The target is the energy transducer TonB from Gemmatimonadota.

Target sequence: MTHRTLGIIAVLLLACQSAPAAEGTFTPAMPIEPQDPIPYPPSLFAAGIEGEVMLYLVVDSSGAVIPDSTRVATASGHAEFDAAALQAAPALRFTPARRGDTAVAAPIQVPIHFTLPDSLRPAAAQ

Starting binder: EREEREREEREREEREREDLLAYFENFLGPPNVRRRNLNAGGGNDDDYGVYIEYERSPEAEERLRELERMSVEELREYFREYFPEIYRRYFRR

The two are predicted to dock like this:
């Protein structure tokens, strides 16, 4: 188990080649509940249309999204879903990614699903 | 000495390779399904609405296997190409 010893102790770890790469252990960024919900686009909701937008974004070391880095990685096929996801991205929050105990910026892909209960789906689309 | 320098270089490269691979693995998604509801109030009913669900696809798994076969030099180039903002901000200055 590696103490948080500022990396100076990392020199001593060279003598212990089998020591785990604990300082390189990567903890992924994880989404947390947003302050503002993402709205389902009203026209698509009314039409009973579902979709998925894959966003590319970078989560900084504070858990916030870097707005300039956000883009649609995989479009949903419906511009309104894509726009809703892009518009909501700045408000998303994450626990930051970490290398060892150090928070780091990291890129992620975020699949945002827009789903309807069965009662709202058109019967022909089911 | 020459042998020690070569060993230190190999160790440094392996650490860098592991770091780069970790960024790609984080990017391609965790191996376990993770769901986060994005609706207001975090309601009890998570069957509909807007949510994040992580699931690593078979395509992402194959991509990870390809990345794991790359040299550190190939991974650096791939990383710079795919994550230029992070590369400029945190790895190349």
């Amino acid at each position: 188990m590696t103490h948080r010893t500022l990396g100076i102790i990392a020199v001593l770890l060279l003598a212990c080649q089998s020591a785990p790469a604990a300082e390189g252990t990567f903890t992924p960024a994880m989404p947390i509940e947003p302050q503002d919900p993402i709205p389902y686009p009203p026209s698509l909701f009314a039409a009973g249309i579902e979709g998925e937008v894959m966003l590319y974004l970078v989560v900084d070391s504070s858990g916030a999204v870097i707005p300039d880095s956000t883009r649609v990685a995989t479009a949903s096929g419906h511009a309104e879903f894509d726009a809703a996801a892009l518009q909501a991205a700045p408000a998303l929050r994450f626990t930051p990614a970490r290398r060892g105990d150090t928070a780091v910026a990291a890129p992620i892909q975020v699949p945002i699903h827009f789903t309807l209960p069965d009662s709202l789906r058109p019967a022909a689309a089911q | 000495e020459r042998e020690e320098r070569e060993r230190e270089e190999r160790e440094r490269e392996e650490r860098e390779r592991e770091d780069l691979l970790a960024y790609f693995e984080n990017f391609l998604g965790p191996p376990n399904v993770r769901r986060r509801n994005l609706n207001a109030g975090g309601g009890n009913d998570d069957d509909y609405g807007v949510y994040i669900e992580y699931e690593r696809s078979p395509e992402a798994e194959e991509r990870l296997r390809e990345l794991e076969r790359m040299s550190v030099e190939e991974l650096r180039e791939y990383f710079r190409e795919y994550f230029p903002e992070i590369y400029r901000r945190y790895f190349r200055r």

All structures and binding effects described here are computed predictions, and nothing has been measured.

Design 1 changes the starting binder, which is the initial baseline, by R to Y at position 7 and Y to W at position 48. Predicted binding stays about the same. Position 7, in the binder's first helix, makes no lasting contact with the target as either residue. Position 48 lies in a loop, where tryptophan rests against the target's L116 and P117 just as tyrosine does, so the larger ring finds no new partner. Neither substitution is kept.

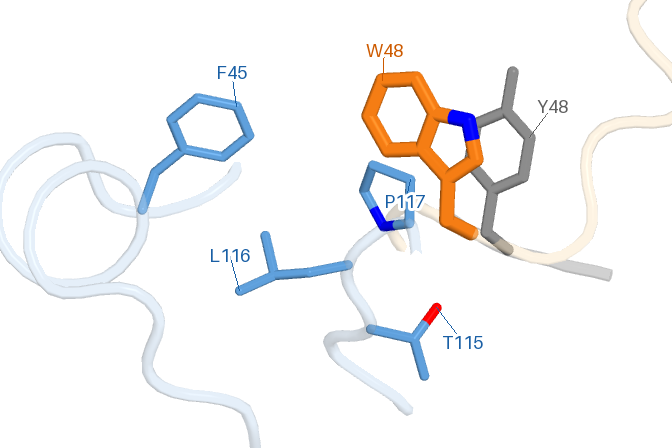
Y to W at binder position 48 beside the target's F45, T115, L116 and P117, with the old side chain gray, the new one orange and target residues blue. The close-ups each come from a single predicted structure, whose polar contacts are dashed; a bond that most other predictions lack is treated as absent in the text.

Design 2 substitutes N to Y at position 37 and is predicted to bind about as well as the baseline. In the binder's first strand, N37 only grazes the target's P34, and tyrosine does little more, brushing E33 and P34. Elsewhere, the binder's Y90 loses contact with the target's A105. The ring seems too far from the target to be useful, and the baseline stands.

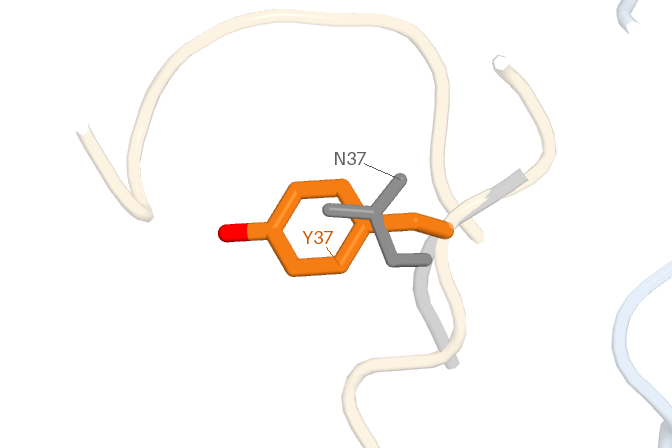
N to Y at binder position 37, with no target residue near enough to draw.

With Y to H at position 82, design 3 is predicted to bind worse. Y82, in the binder's third helix, has only glancing contact with the target's Y56 and R71. The variant cannot be placed reliably on the target, and such faint contacts do not explain the loss. Tyrosine stays.

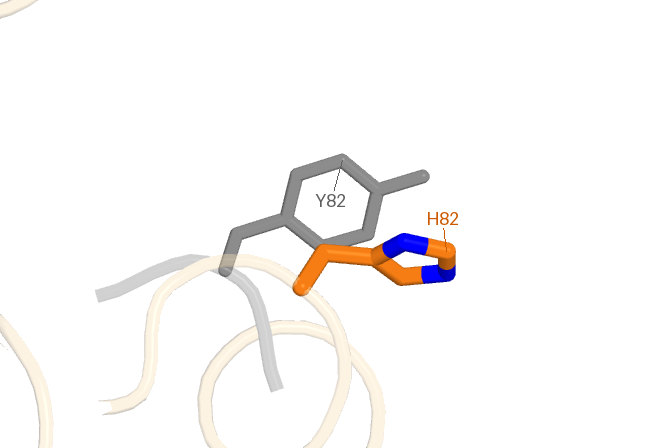
Y to H at binder position 82, shown on the baseline pose with no target residue in range.

Design 4 combines A to L at position 40 with G to V at position 49, and predicted binding is much worse. In the baseline, the binder's loop residue A40 lies against the target's P37, while G49, in the second strand, forms a backbone-to-backbone hydrogen bond with the target's T115. The variant has no dependable binding geometry. Both substitutions add bulk close to the target, which may cause crowding, but their effects cannot be separated. Both are dropped.

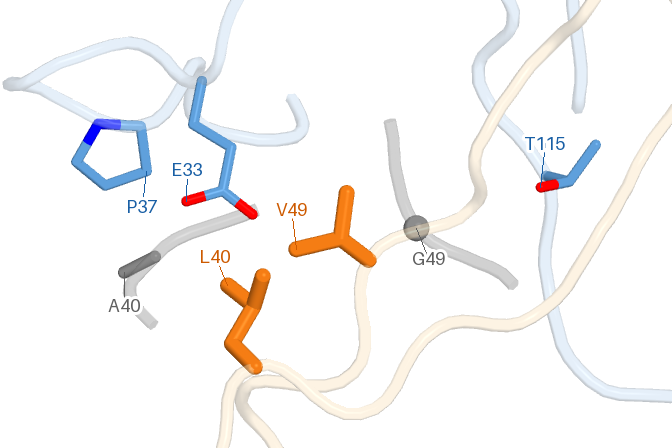
A to L at binder position 40 and G to V at position 49, shown on the baseline pose with the target's E33, P37 and T115.

D to E at position 19, in design 5, leaves predicted binding essentially unchanged. From the binder's first helix, D19 forms a salt bridge with the target's R99. Glutamate preserves the bridge and also lays its longer side chain against the arginine, while the binder's Y48 picks up contact with the target's F45. Either acid appears able to reach the positive charge, and the baseline keeps D19.

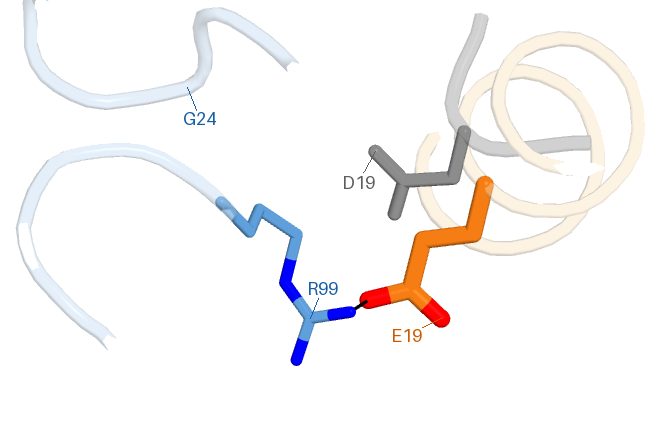
D to E at binder position 19, with the target's G24 and R99.

Design 6 makes the substitution V to Q at position 50. It is predicted to bind much worse. V50, in the binder's second strand, nestles among the target's I38, Y40 and F114, a hydrophobic group well suited to a compact, branched side chain. With glutamine, the binder's placement becomes uncertain. A longer side chain ending in a polar amide probably fits poorly here and gives up water without finding good hydrogen-bond partners. Valine is retained.

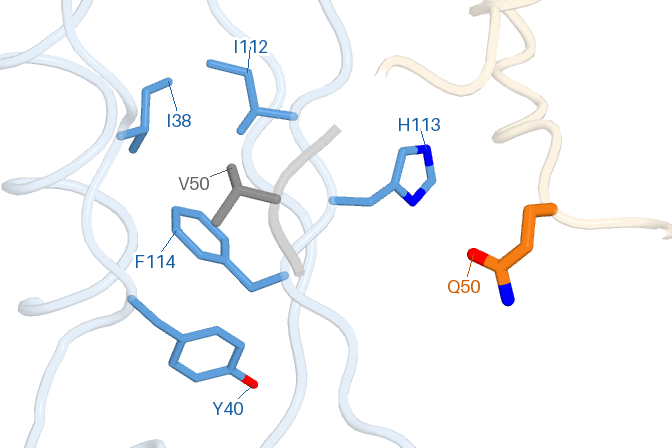
V to Q at binder position 50, shown on the baseline pose with the target's I38, Y40, I112 and F114.

Design 7, Y to F at position 23, is predicted to bind worse. Y23 extends from the binder's first helix to meet the target's F26, A106 and P107, and the variant yields no trustworthy arrangement of the complex. Only the hydroxyl is removed, which suggests that it contributes something. It makes no identified hydrogen bond to the target, however, so the contacts leave the reason open. The baseline is unchanged.

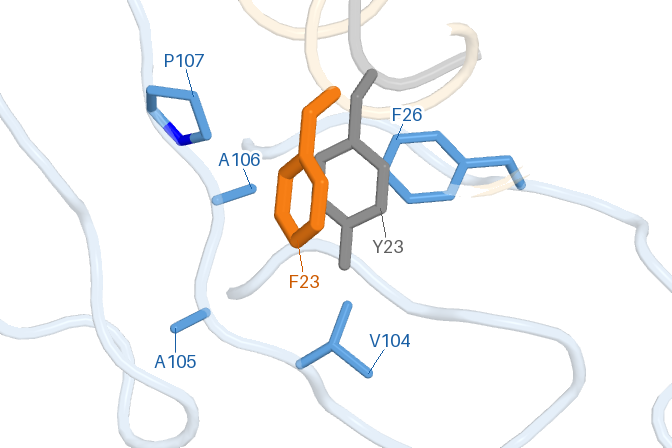
Y to F at binder position 23, with the target's F26, A105, A106 and P107.

In design 8, G to A at position 49 accompanies I to L at position 52, and the binder is predicted to bind far worse. Both positions belong to its second strand. In the baseline, G49 pairs with the backbone of the target's T115, and I52 sits against the target's P31 and V110. No reliable complex emerges for the variant. Leucine branches farther from the backbone than isoleucine and may fit this patch less well, but the alanine could also be responsible. Neither goes forward.

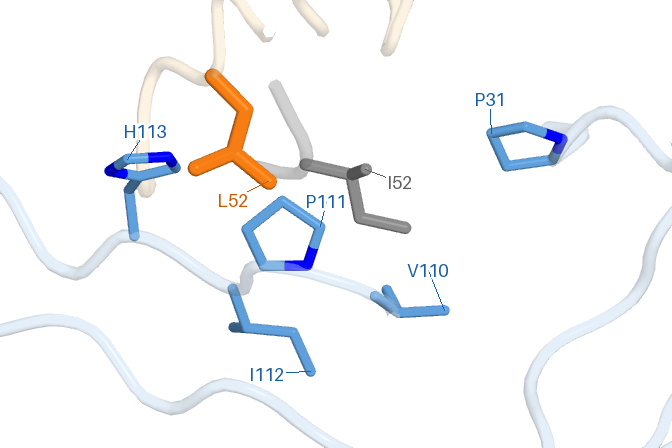
I to L at binder position 52, shown on the baseline pose with the target's P31, V110, P111 and I112.

For design 9, the substitution is Y to G at position 51, and the prediction is worse binding. The binder's Y51 engages the target's H113 both through backbone hydrogen bonding and through side-chain packing. The glycine variant has no well-defined position on the target. Glycine can still make backbone bonds, but it removes the ring and adds flexibility to the second strand, either of which could weaken the pairing. It is set aside.

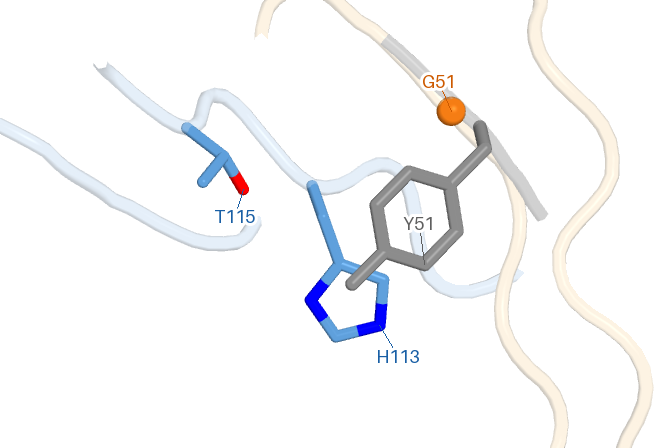
Y to G at binder position 51, with the target's H113 and T115.

Design 10 carries Y to V at position 82 and is predicted to bind much like the baseline. The binder's tyrosine skims the target's Y56 and R71, whereas valine skims Y56 alone. An aromatic ring is therefore apparently unnecessary here. Since histidine fares worse, the position may prefer some hydrophobic character, though the contacts cannot establish that. Y82 remains.

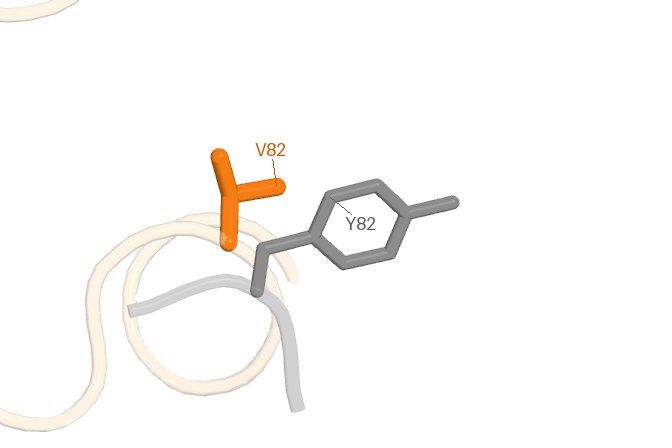
Y to V at binder position 82, where no target residue lies close enough to show.

Design 11 pairs F to A at position 27 with E to P at position 53. Much worse binding is predicted. F27, in the binder's first helix, covers the target's Y56, P107, I108 and Q109, while E53, in the second strand, only brushes the target's P111 and H113. The variant's placement is unresolved. Alanine removes a broad hydrophobic contact, and proline removes a backbone NH and tends to distort strands, so either could account for the result. Both are discarded.

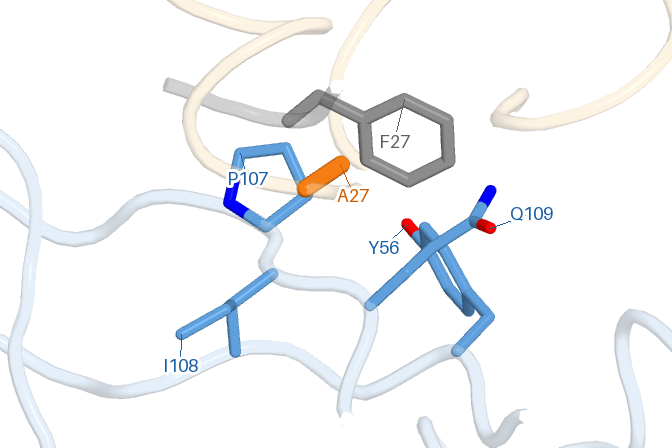
F to A at binder position 27, with the target's Y56, P107, I108 and Q109.

Y to E at position 51 gives design 12, which is predicted to bind worse. The baseline again offers backbone pairing and ring contact with the target's H113, and the variant does not settle into a credible complex. Glutamate is less flexible in its backbone than glycine, yet both lose ground. What they share is the missing ring and a weaker preference for strands, so tyrosine probably helps through one or both of these properties. It stays in place.

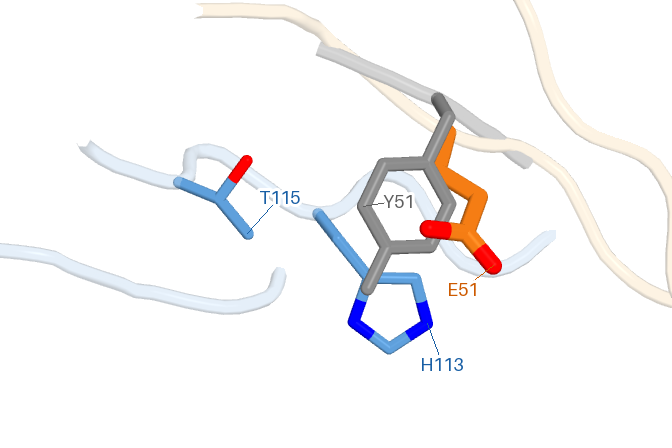
Y to E at binder position 51, with the target's H113 and T115.

Design 13 introduces R to F at position 7 and Y to F at position 48, with no clear change in predicted binding. Position 7 still has no stable contact with the target. The binder's F48 keeps the target's P117 and trades L116 for F45. Elsewhere, the binder's I86 gains the target's A105, and the binder's Y90 shifts from A105 to the target's R99. Position 48 seems to accept different aromatic rings, and the starting binder remains the baseline.

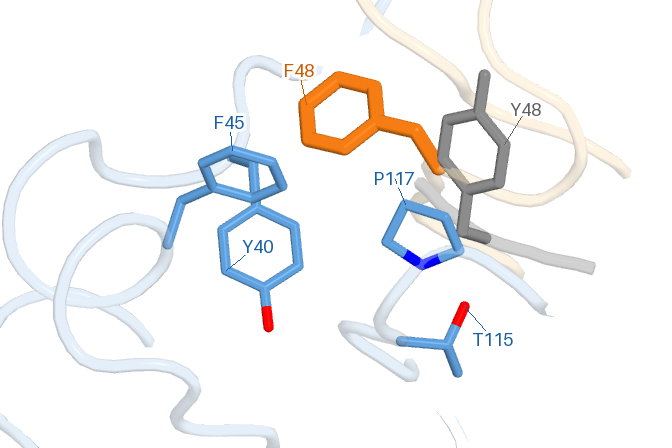
Y to F at binder position 48, with the old binder overlaid on the new pose and the target's Y40, F45, T115 and P117 drawn.

Design 14 substitutes Y to L at position 54 and is predicted to bind better. In the binder's second strand, both residues lie against the target's P31 and P111, so no new partner explains the gain. Proline rings offer a nonpolar surface, and a smaller aliphatic side chain may fit against them more comfortably than tyrosine. This design becomes the baseline.

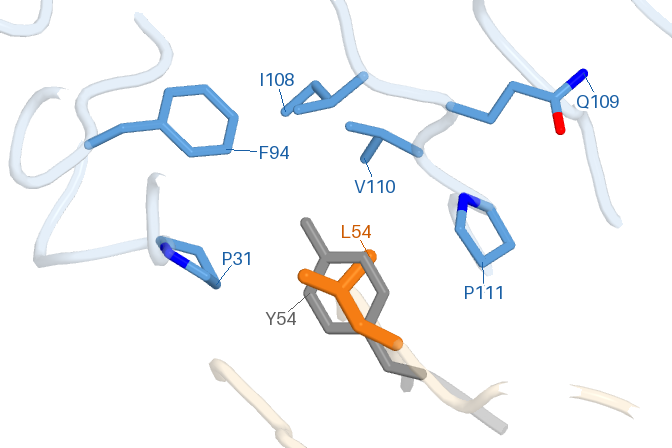
Y to L at binder position 54, with the target's P31, V110 and P111.

Design 15 adds A to G at position 22 and R to V at position 36. The pair is predicted to bind better than the baseline. In the binder's first helix, A22 rests on the target's F26, which glycine hardly reaches. In the first strand, R36 contacts the target's P31 and I32, while valine contacts P31 and E33.

The binder's R34 now lies against the target's P31 and hydrogen-bonds to its backbone, and the backbone of the binder's G49 gains a hydrogen bond to the target's T115. Meanwhile, the binder's Y51 loses a hydrogen bond to T115, and its E85 leaves the target's Y56. Valine favors strands and may steady this segment, but neither substitution is tested alone. Both enter the baseline.

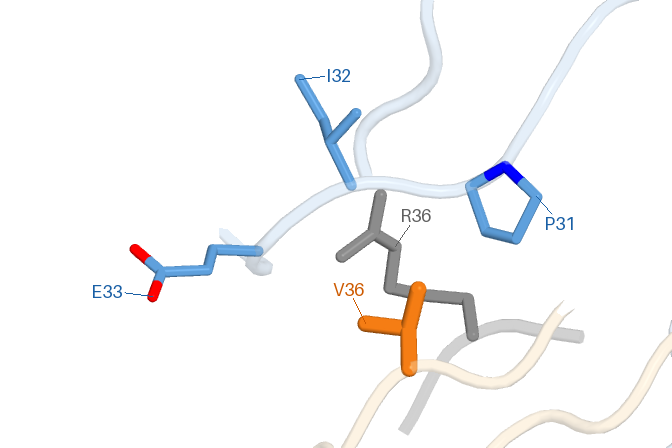
R to V at binder position 36, with the target's P31, I32 and E33.

With A to S at position 40, design 16 is predicted to bind neither better nor worse. The binder's alanine sits against the target's P37, whereas serine only lightly meets P37 and P39. Loosening this loop contact seems to cost little, and the hydroxyl finds no hydrogen-bond partner on the target. A40 is kept.

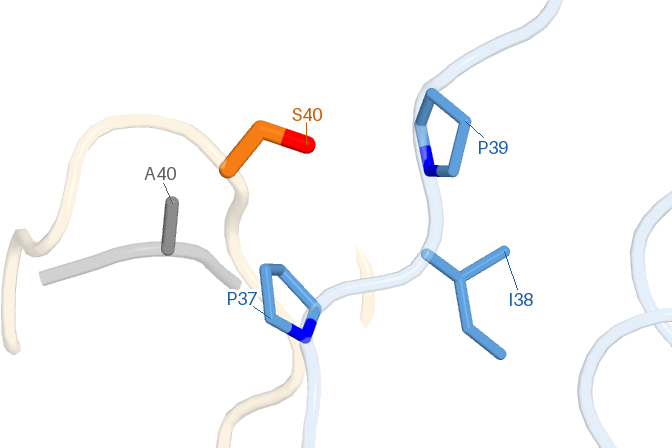
A to S at binder position 40, with the target's P37, I38 and P39.

Design 17 makes the substitution I to F at position 86, and predicted binding is better. From the binder's fourth helix, isoleucine touches the target's V58 and P107. Phenylalanine holds both and spreads onto A105 and A106. Its broad ring probably buries more of this nonpolar patch, where the small alanines leave room. F86 joins the baseline.

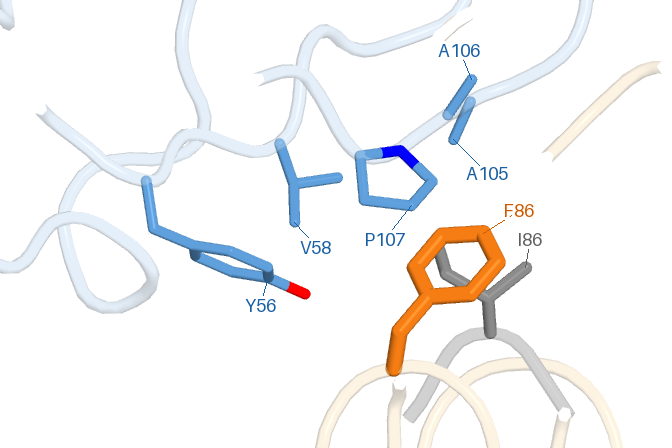
I to F at binder position 86, with the target's V58, A105, A106 and P107.

F to M at position 83, in design 18, is predicted to bind worse. F83, in a binder loop, presses against the target's Y56 and P107, but methionine makes only marginal contact with them. The binder's Y90 also loses the target's A105. Although methionine is hydrophobic, its thin, flexible chain seems a poor replacement for a flat ring against tyrosine and proline. The baseline keeps F83.

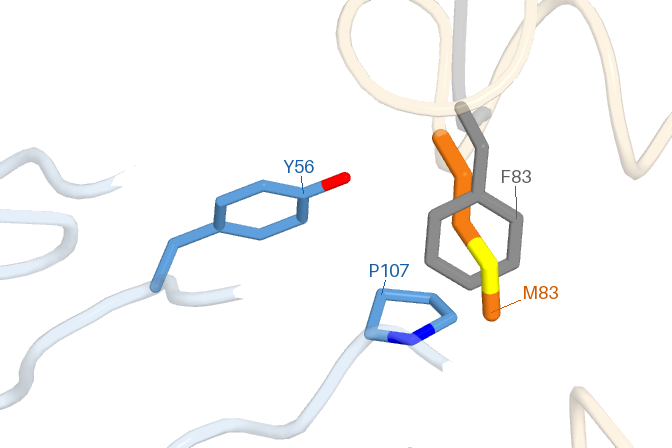
F to M at binder position 83, with the target's Y56 and P107.

Design 19 combines G to T at position 49 with Y to R at position 78 and is predicted to bind better. The binder's T49 preserves the backbone pairing with the target's T115, and its backbone makes a further hydrogen bond to that residue, as glycine's does in design 15. Position 78, in the binder's third helix, has no persistent target contact before or after. The binder's L38 gains the target's I112 and its D47 gains the target's F45, while its A40 leaves the target's P37 and its Y48 leaves L116 and P117.

Threonine suits strands and may stabilize the pairing, but the credit cannot be divided between the substitutions. The result does show that position 49 need not be glycine, despite designs 4 and 8. Both substitutions are kept.

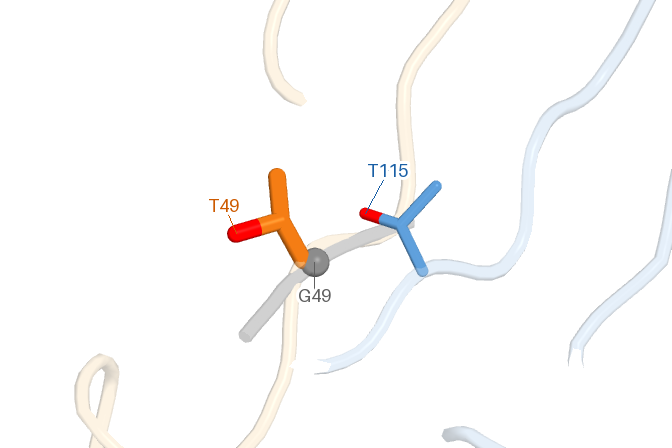
G to T at binder position 49, with the target's T115.

Design 19 is the best overall, with a confidently modelled interface, and is predicted to bind far better than the starting binder. It carries A to G at position 22, R to V at 36, G to T at 49, Y to L at 54, Y to R at 78 and I to F at 86.

Final binder: EREEREREEREREEREREDLLGYFENFLGPPNVRRVNLNAGGGNDDDYTVYIELERSPEAEERLRELERMSVEELRERFREYFPEFYRRYFRR

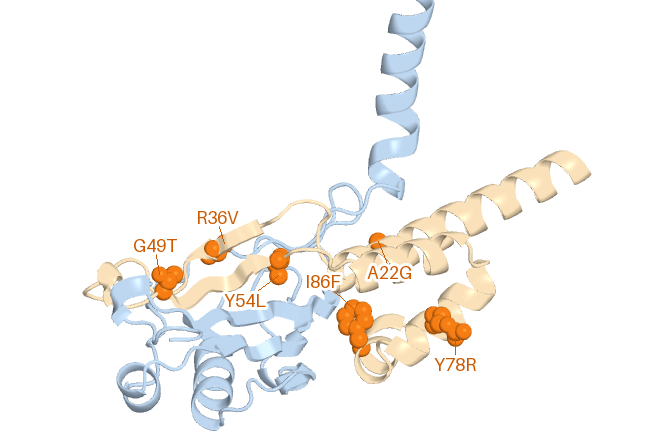
The final complex, with the target pale blue, the binder pale orange and side chains that differ from the start shown as orange spheres.

For this target, the predictions favor a binder strand that pairs with the backbone of the target's H113 and T115. Along that strand they favor valine at position 50 against the target's I38 and F114, tyrosine at 51 against H113, and leucine at 54 against P31. Isoleucine at 52, threonine at 49 and, in the other strand, valine at 36 belong to the preferred design, although each is varied only alongside another substitution.

They also favor aromatic rings around the target's P107 and the nearby F26, Y56, V58, A105 and A106: tyrosine at binder position 23 and phenylalanine at 83 and 86, with F27 contributing broad contact. Either acid at binder position 19 serves the target's R99. Extra ring bulk at binder positions 7, 37 and 48 brings no predicted benefit. The substitutions to avoid are a polar amide at 50, glycine or glutamate at 51, phenylalanine at 23, histidine at 82 and methionine at 83, along with the combinations in designs 4, 8 and 11.